The binder covered a patch of strands and loops on the S1 motif domain of polyribonucleotide nucleotidyltransferase from Chromohalobacter salexigens, where exposed hydrophobic side chains lay among charged and polar ones. All structures and effects on binding described here were predicted by a model, and none was tested in a laboratory.

Target sequence: GKLYRGTVARITDFGAFVTFMPGTDGLVHISQIVPERVNDVRDYLSEGQEVIVKVLDIDNRNRVKLSIK

Starting minibinder, 89 residues: NLLNDNFSPRTTRQVRKVLRNAPEFMEDIANSKKSNARKLRQGERVIARLIRRIRRILAKAGSSDEELVDALELAAIDAFSDLRSILRQ

The binder met this surface with helices 3 and 4. Each mutant was made from, and compared with, the best design so far. Residues belong to the binder unless marked as the target's.

## Mutant 1

Arg41Pro + Glu44Arg + Asp82Lys ranked far worse than the starting design, and its binding mode was uncertain. Glu44 had formed a salt bridge with target Arg10, and Asp82 with target Arg61 and Arg63. Reversing both charges probably turned attraction into repulsion, while proline may have distorted helix 3.

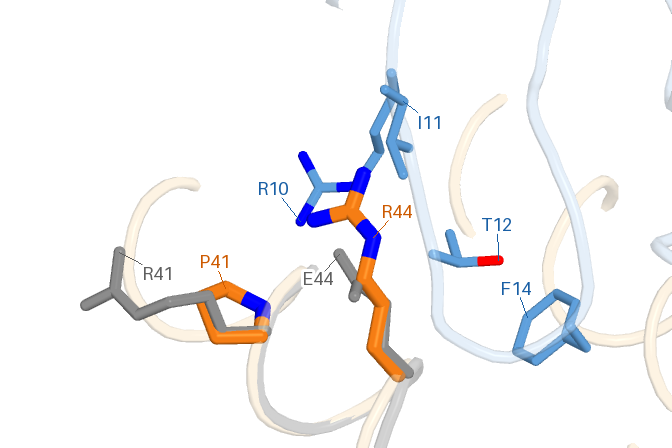
Glu44Arg and Arg41Pro overlaid on the earlier pose near target Arg10 and Thr12, with old side chains gray, new ones orange and target residues blue. In every panel, a dashed line is a polar contact in that particular model; the text follows the consensus of the predictions, so the two can differ.

## Mutant 2

Arg41Met + Leu74Asn + Phe80Leu was expected to be a much weaker binder and could not be placed reliably. On helix 4, Leu74 had rested against target His29 and Lys65, and Phe80 against target Phe14 and Phe17. A polar amide and a smaller, nonaromatic side chain plausibly eroded this packing.

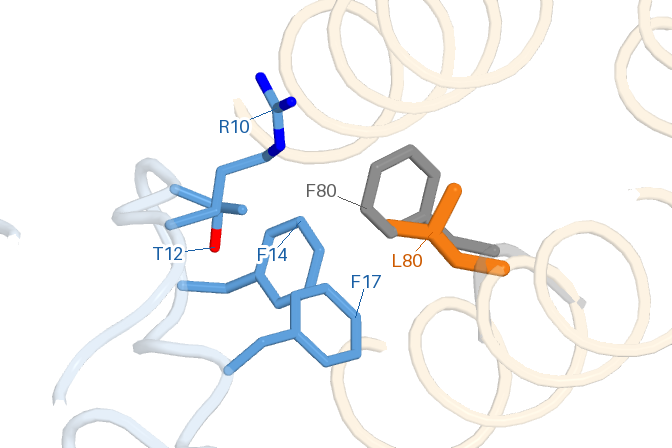
Phe80Leu with target Phe14 and Phe17.

## Mutant 3

Asn31Thr + Leu40Ile + Leu74Glu ranked far lower, with no dependable model of the complex. Asn31 had made no lasting contact, whereas Leu40 had leaned on target Arg10. Putting a charge into the packing site of Leu74 was one possible cause.

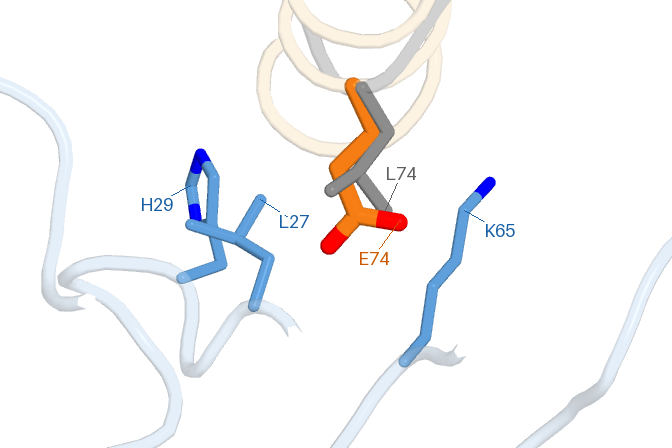
Leu74Glu with target Leu27, His29 and Lys65.

## Mutant 4

Glu44Phe + Asp70Val + Leu74Ile was computed to be highly unfavorable, and its docking was unresolved. Phenylalanine could not keep the salt bridge to target Arg10, nor valine the hydrogen bond from Asp70 to target Ser31. Either loss may have mattered.

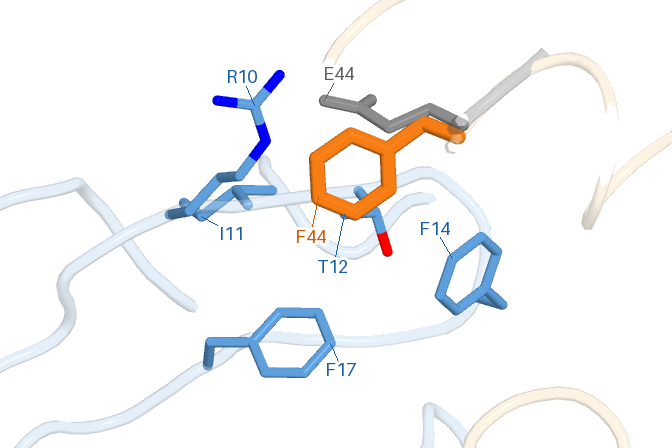
Glu44Phe overlaid on the earlier pose near target Arg10 and Thr12.

## Mutant 5

Ile51Leu + Asp78Lys + Arg88His ranked much worse and lacked a trustworthy placement. Ile51 had touched target Phe14, Asp78 had paired with target Arg63 and Lys65, and Arg88 with target Asp25. Lys78 was probably repelled by those basic neighbors, and a largely neutral histidine would replace arginine poorly.

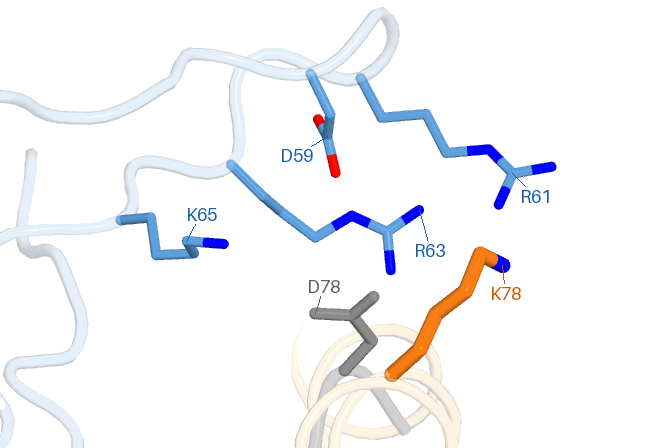
Asp78Lys with target Asp59, Arg63 and Lys65.

## Mutant 6

Glu44His + Ile51Leu + Asp78Arg was expected to be a far weaker binder. Its new contacts could not be assigned, but it had given up acids facing target Arg10, Arg63 and Lys65, suggesting a poorer match of charges.

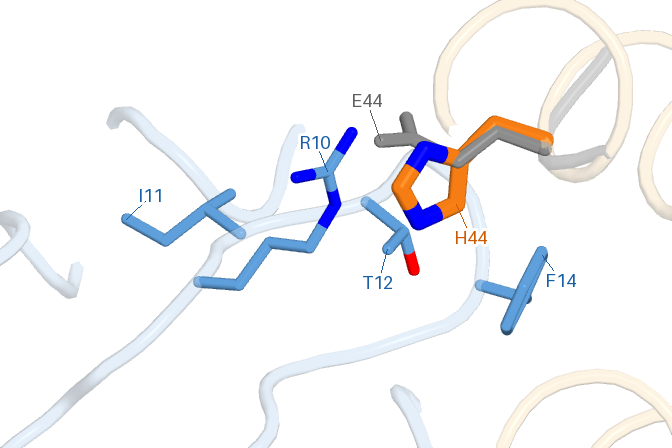
Glu44His overlaid on the earlier pose near target Arg10 and Thr12.

## Mutant 7

Ala61Gly + Asp65Glu + Asp70Glu ranked about the same and was not kept. Positions 61 and 65 stayed off the interface. The longer Glu70 retained contact with target His29 and Ser31 and added a hydrogen bond to target Gln32, while Ser81 met target Arg63. These additions brought no net predicted benefit.

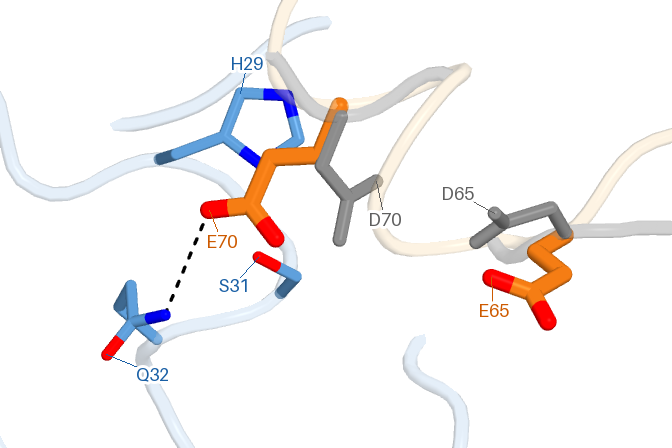
Asp70Glu and Asp65Glu with target His29, Ser31 and Gln32.

## Mutant 8

Leu40Phe + Glu44Gln + Glu73Asp ranked much lower, leaving the bound orientation in doubt. Glutamine lacked the charge that had paired with target Arg10, and phenylalanine added bulk beside that arginine. The shorter Asp73 may also have missed the hydrogen bond that Glu73 made to target His29.

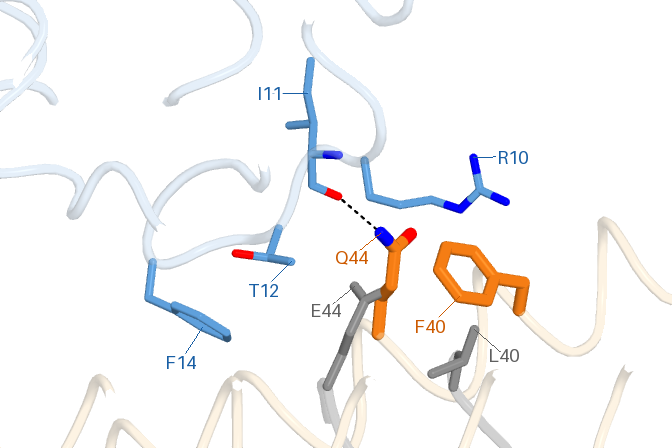
Glu44Gln and Leu40Phe with target Arg10 and Thr12.

## Mutant 9

Glu73Ser + Leu74Ile + Asp78Asn was computed to be strongly unfavorable, so the starting design remained the best design so far. Target His29 lost both its hydrogen bond from position 73 and its packing from position 74, although Ile74 still met target Lys65. Asn78 touched target Arg63 without the former salt bridges, and Ile77 parted from target Leu27. Helix 4 appeared to have loosened.

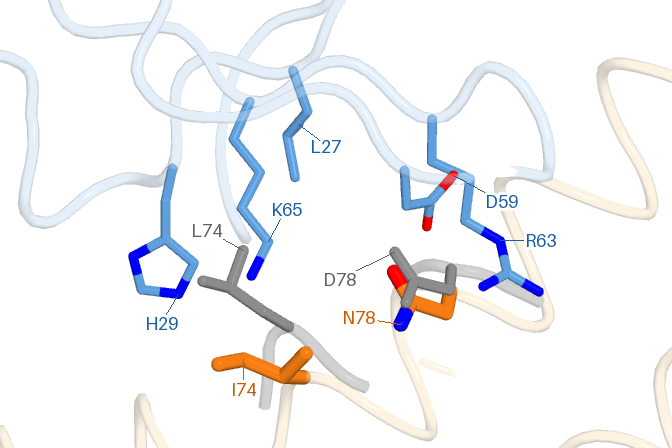
Asp78Asn and Leu74Ile with target His29, Asp59, Arg63 and Lys65.

## Mutant 10

Leu68Ile + Leu74Ile + Asp78Asn ranked better, and all three mutations were carried forward. Ile74 lay against both target His29 and Lys65. Neutral Asn78 stayed on target Arg63, giving up the salt bridges but probably relieving repulsion from target Asp59. Arg84 also no longer sat near the like charge of target Arg10.

This design differed from mutant 9 only in keeping Glu73 and carrying Ile68. Because Ile68 made no stable target contact, the hydrogen bond from Glu73 to target His29 was the likelier explanation for the gap.

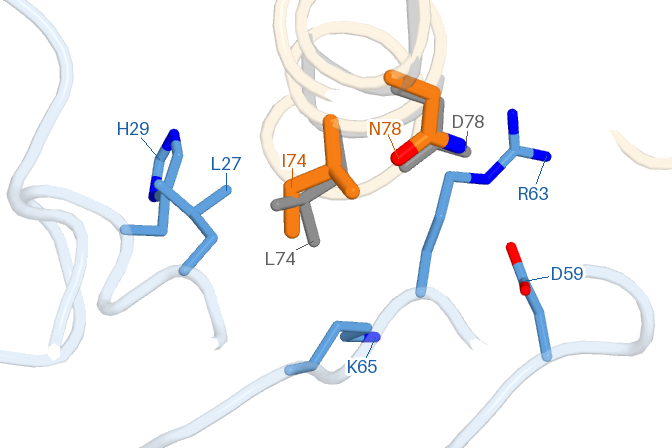
Leu74Ile and Asp78Asn with target His29, Asp59, Arg63 and Lys65.

## Mutant 11

Ile74Thr + Asn78Arg + Arg84Pro ranked far below mutant 10 and gave no reliable complex. Arg84 had lain on target Phe17 and paired with target Asp25. Proline would remove that pairing and probably disrupt helix 4, while Arg78 would bring positive charge toward target Arg63.

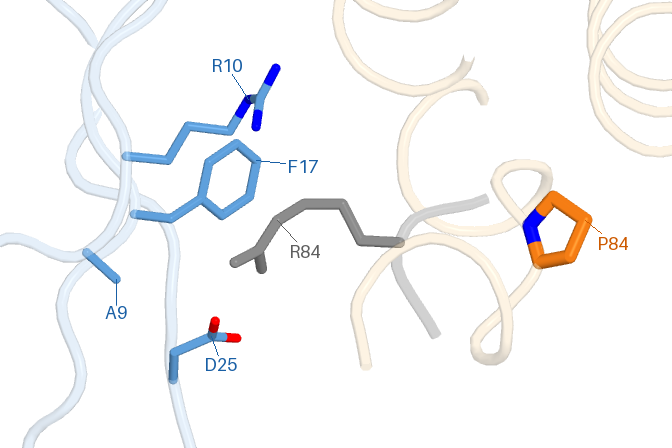
Arg84Pro overlaid on the earlier pose near target Phe17 and Asp25.

## Mutant 12

Glu44Asp + Phe80Arg + Asp82Leu was expected to be a much weaker binder, of uncertain orientation. A charged group replaced the ring facing target Phe14 and Phe17, and leucine could not form a salt bridge with target Arg63. Asp44 may also have fallen short of target Arg10. These effects could not be separated.

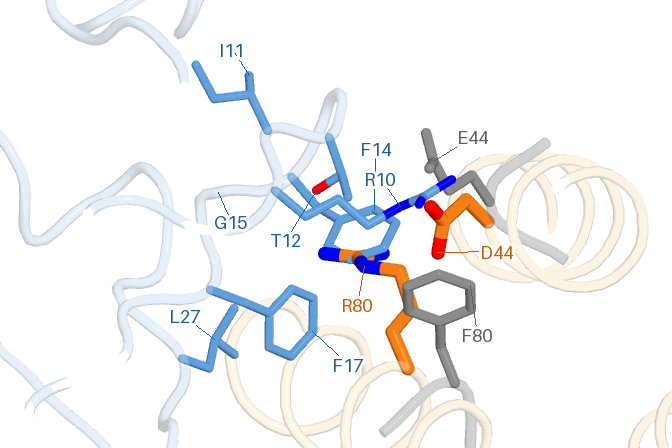
Glu44Asp and Phe80Arg overlaid on the earlier pose near target Arg10, Phe14 and Phe17.

## Mutant 13

Phe25Lys + Ile47Thr + Ser81Ile was computed to be favorable and became the best design so far. Ser81 had only grazed target Phe17, whereas Ile81 nestled against target Phe17, Leu27 and Arg63. Thr47 kept the contact with target Phe14, position 25 remained off the interface, and Leu40 left target Arg10. Fuller coverage of the hydrophobic patch by Ile81 plausibly explained the gain, though that mutation was never tried alone.

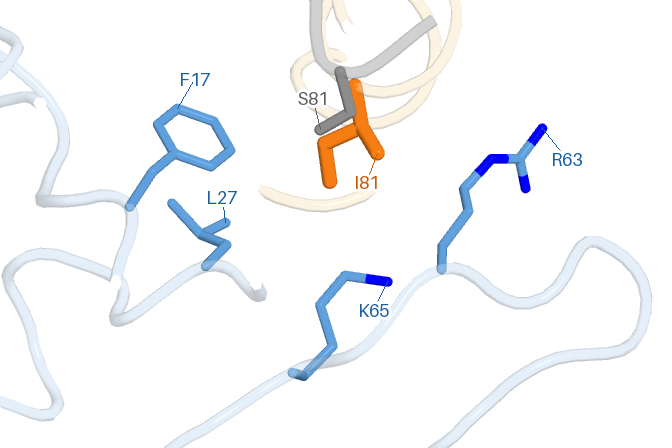
Ser81Ile with target Phe17, Leu27 and Arg63.

## Mutant 14

Ala48Trp + Ile51Leu + Asp70Gln ranked far worse than mutant 13 and could not be docked with confidence. Ala48 had just brushed target Asp13 and Phe14, so tryptophan may have been too bulky there. Altered contacts from Leu51 to target Phe14, or from Gln70 to target His29 and Ser31, could also have contributed.

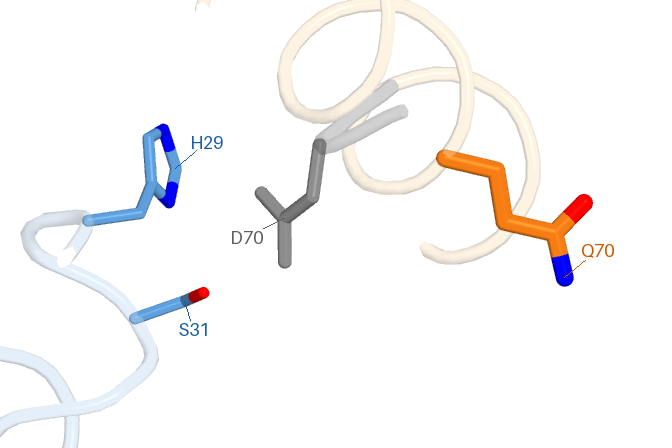
Asp70Gln overlaid on the earlier pose near target His29 and Ser31.

## Mutant 15

Ser64Val + Glu66Gln + Phe80Tyr was computed to be roughly neutral and was not adopted. Tyr80 sat on target Phe14 and Phe17 as phenylalanine had, suggesting that either ring suited the site. The other two positions made no lasting target contact.

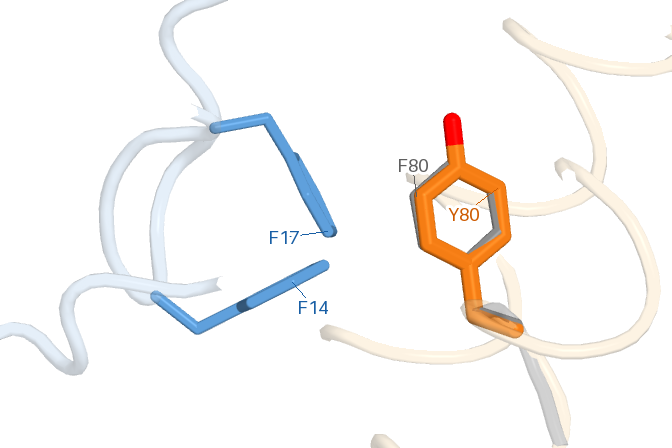
Phe80Tyr with target Phe14 and Phe17.

## Mutant 16

Asp5Ser + Arg53Lys + Ile74Glu was expected to be a weaker binder. Of these positions only 74 engaged the target, exchanging its packing against target His29 and Lys65 for a salt bridge to that lysine. Nonpolar contact seemed more valuable here than a charge pair, consistent with mutants 2, 3 and 11.

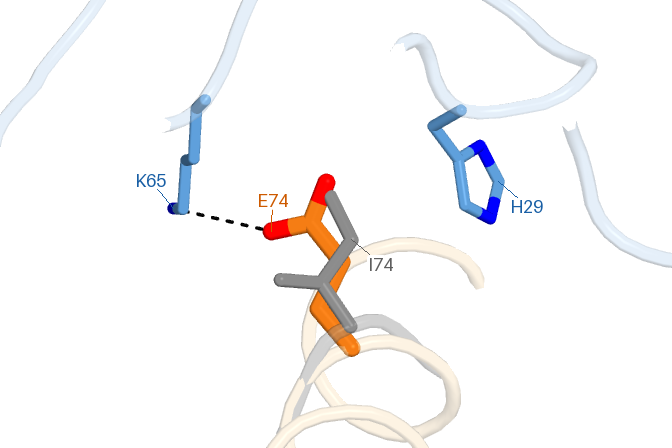
Ile74Glu with target His29 and Lys65.

## Mutant 17

Ile51Val + Phe80Tyr + Ser85Arg ranked about level with the best design so far and was set aside. The smaller Val51 lost touch with target Phe14, while Tyr80 kept its aromatic contacts. Arg85 hydrogen-bonded to the backbone of target Arg61 and Asn62, and Ile81 reached target Lys65. The gains and the loss may have offset each other.

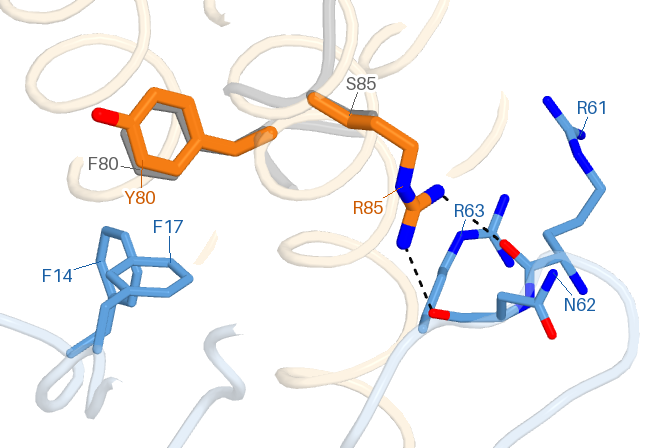
Phe80Tyr and Ser85Arg with target Phe14, Phe17, Arg61 and Asn62.

## Mutant 18

Pro23Glu + Lys33Arg + Leu58Ala ranked essentially the same and was not retained. None of these positions held a stable target contact before or after mutation.

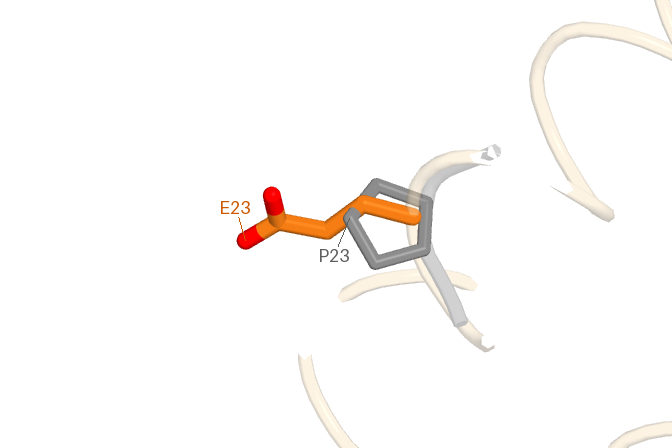
Pro23Glu, with no target residue near enough to be drawn.

## The final design

Mutant 13 was the best overall and ranked far higher than the starting design. It carried Phe25Lys + Ile47Thr + Leu68Ile + Leu74Ile + Asp78Asn + Ser81Ile.

Final sequence: NLLNDNFSPRTTRQVRKVLRNAPEKMEDIANSKKSNARKLRQGERVTARLIRRIRRILAKAGSSDEEIVDALEIAAINAFIDLRSILRQ

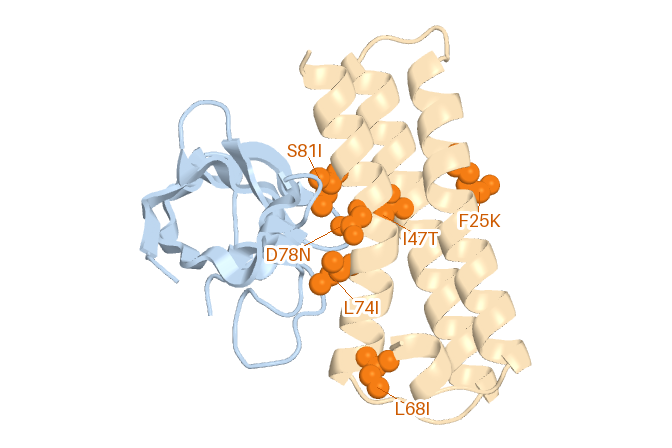
The final complex, with the target pale blue, the binder pale orange and side chains that differ from the start as orange spheres.

## What the predictions favored

The predictions favored a nonpolar face on helix 4: isoleucine or leucine at 74 against target His29 and Lys65, and Ile77, an aromatic ring at 80 and Ile81 across target Phe14, Phe17 and Leu27. From helix 3, Thr47 and Ile51 also covered target Phe14.

Polar partners surrounded this core. Glu44 paired with target Arg10, Asp82 with target Arg61 and Arg63, and Arg84 and Arg88 with target Asp25. An acid at 70 hydrogen-bonded to target Ser31, and Glu73 to target His29. Neutral Asn78 appeared to suit its mixed-charge surroundings, hydrogen-bonding to target Lys65 in the final model.

Although the evidence came from combined mutations, the predictions argued against replacing Glu44, Glu73 or Asp82, and against polar residues at 74, positive charge at 78, nonaromatic residues at 80, bulk at 48 and proline within the contacting helices.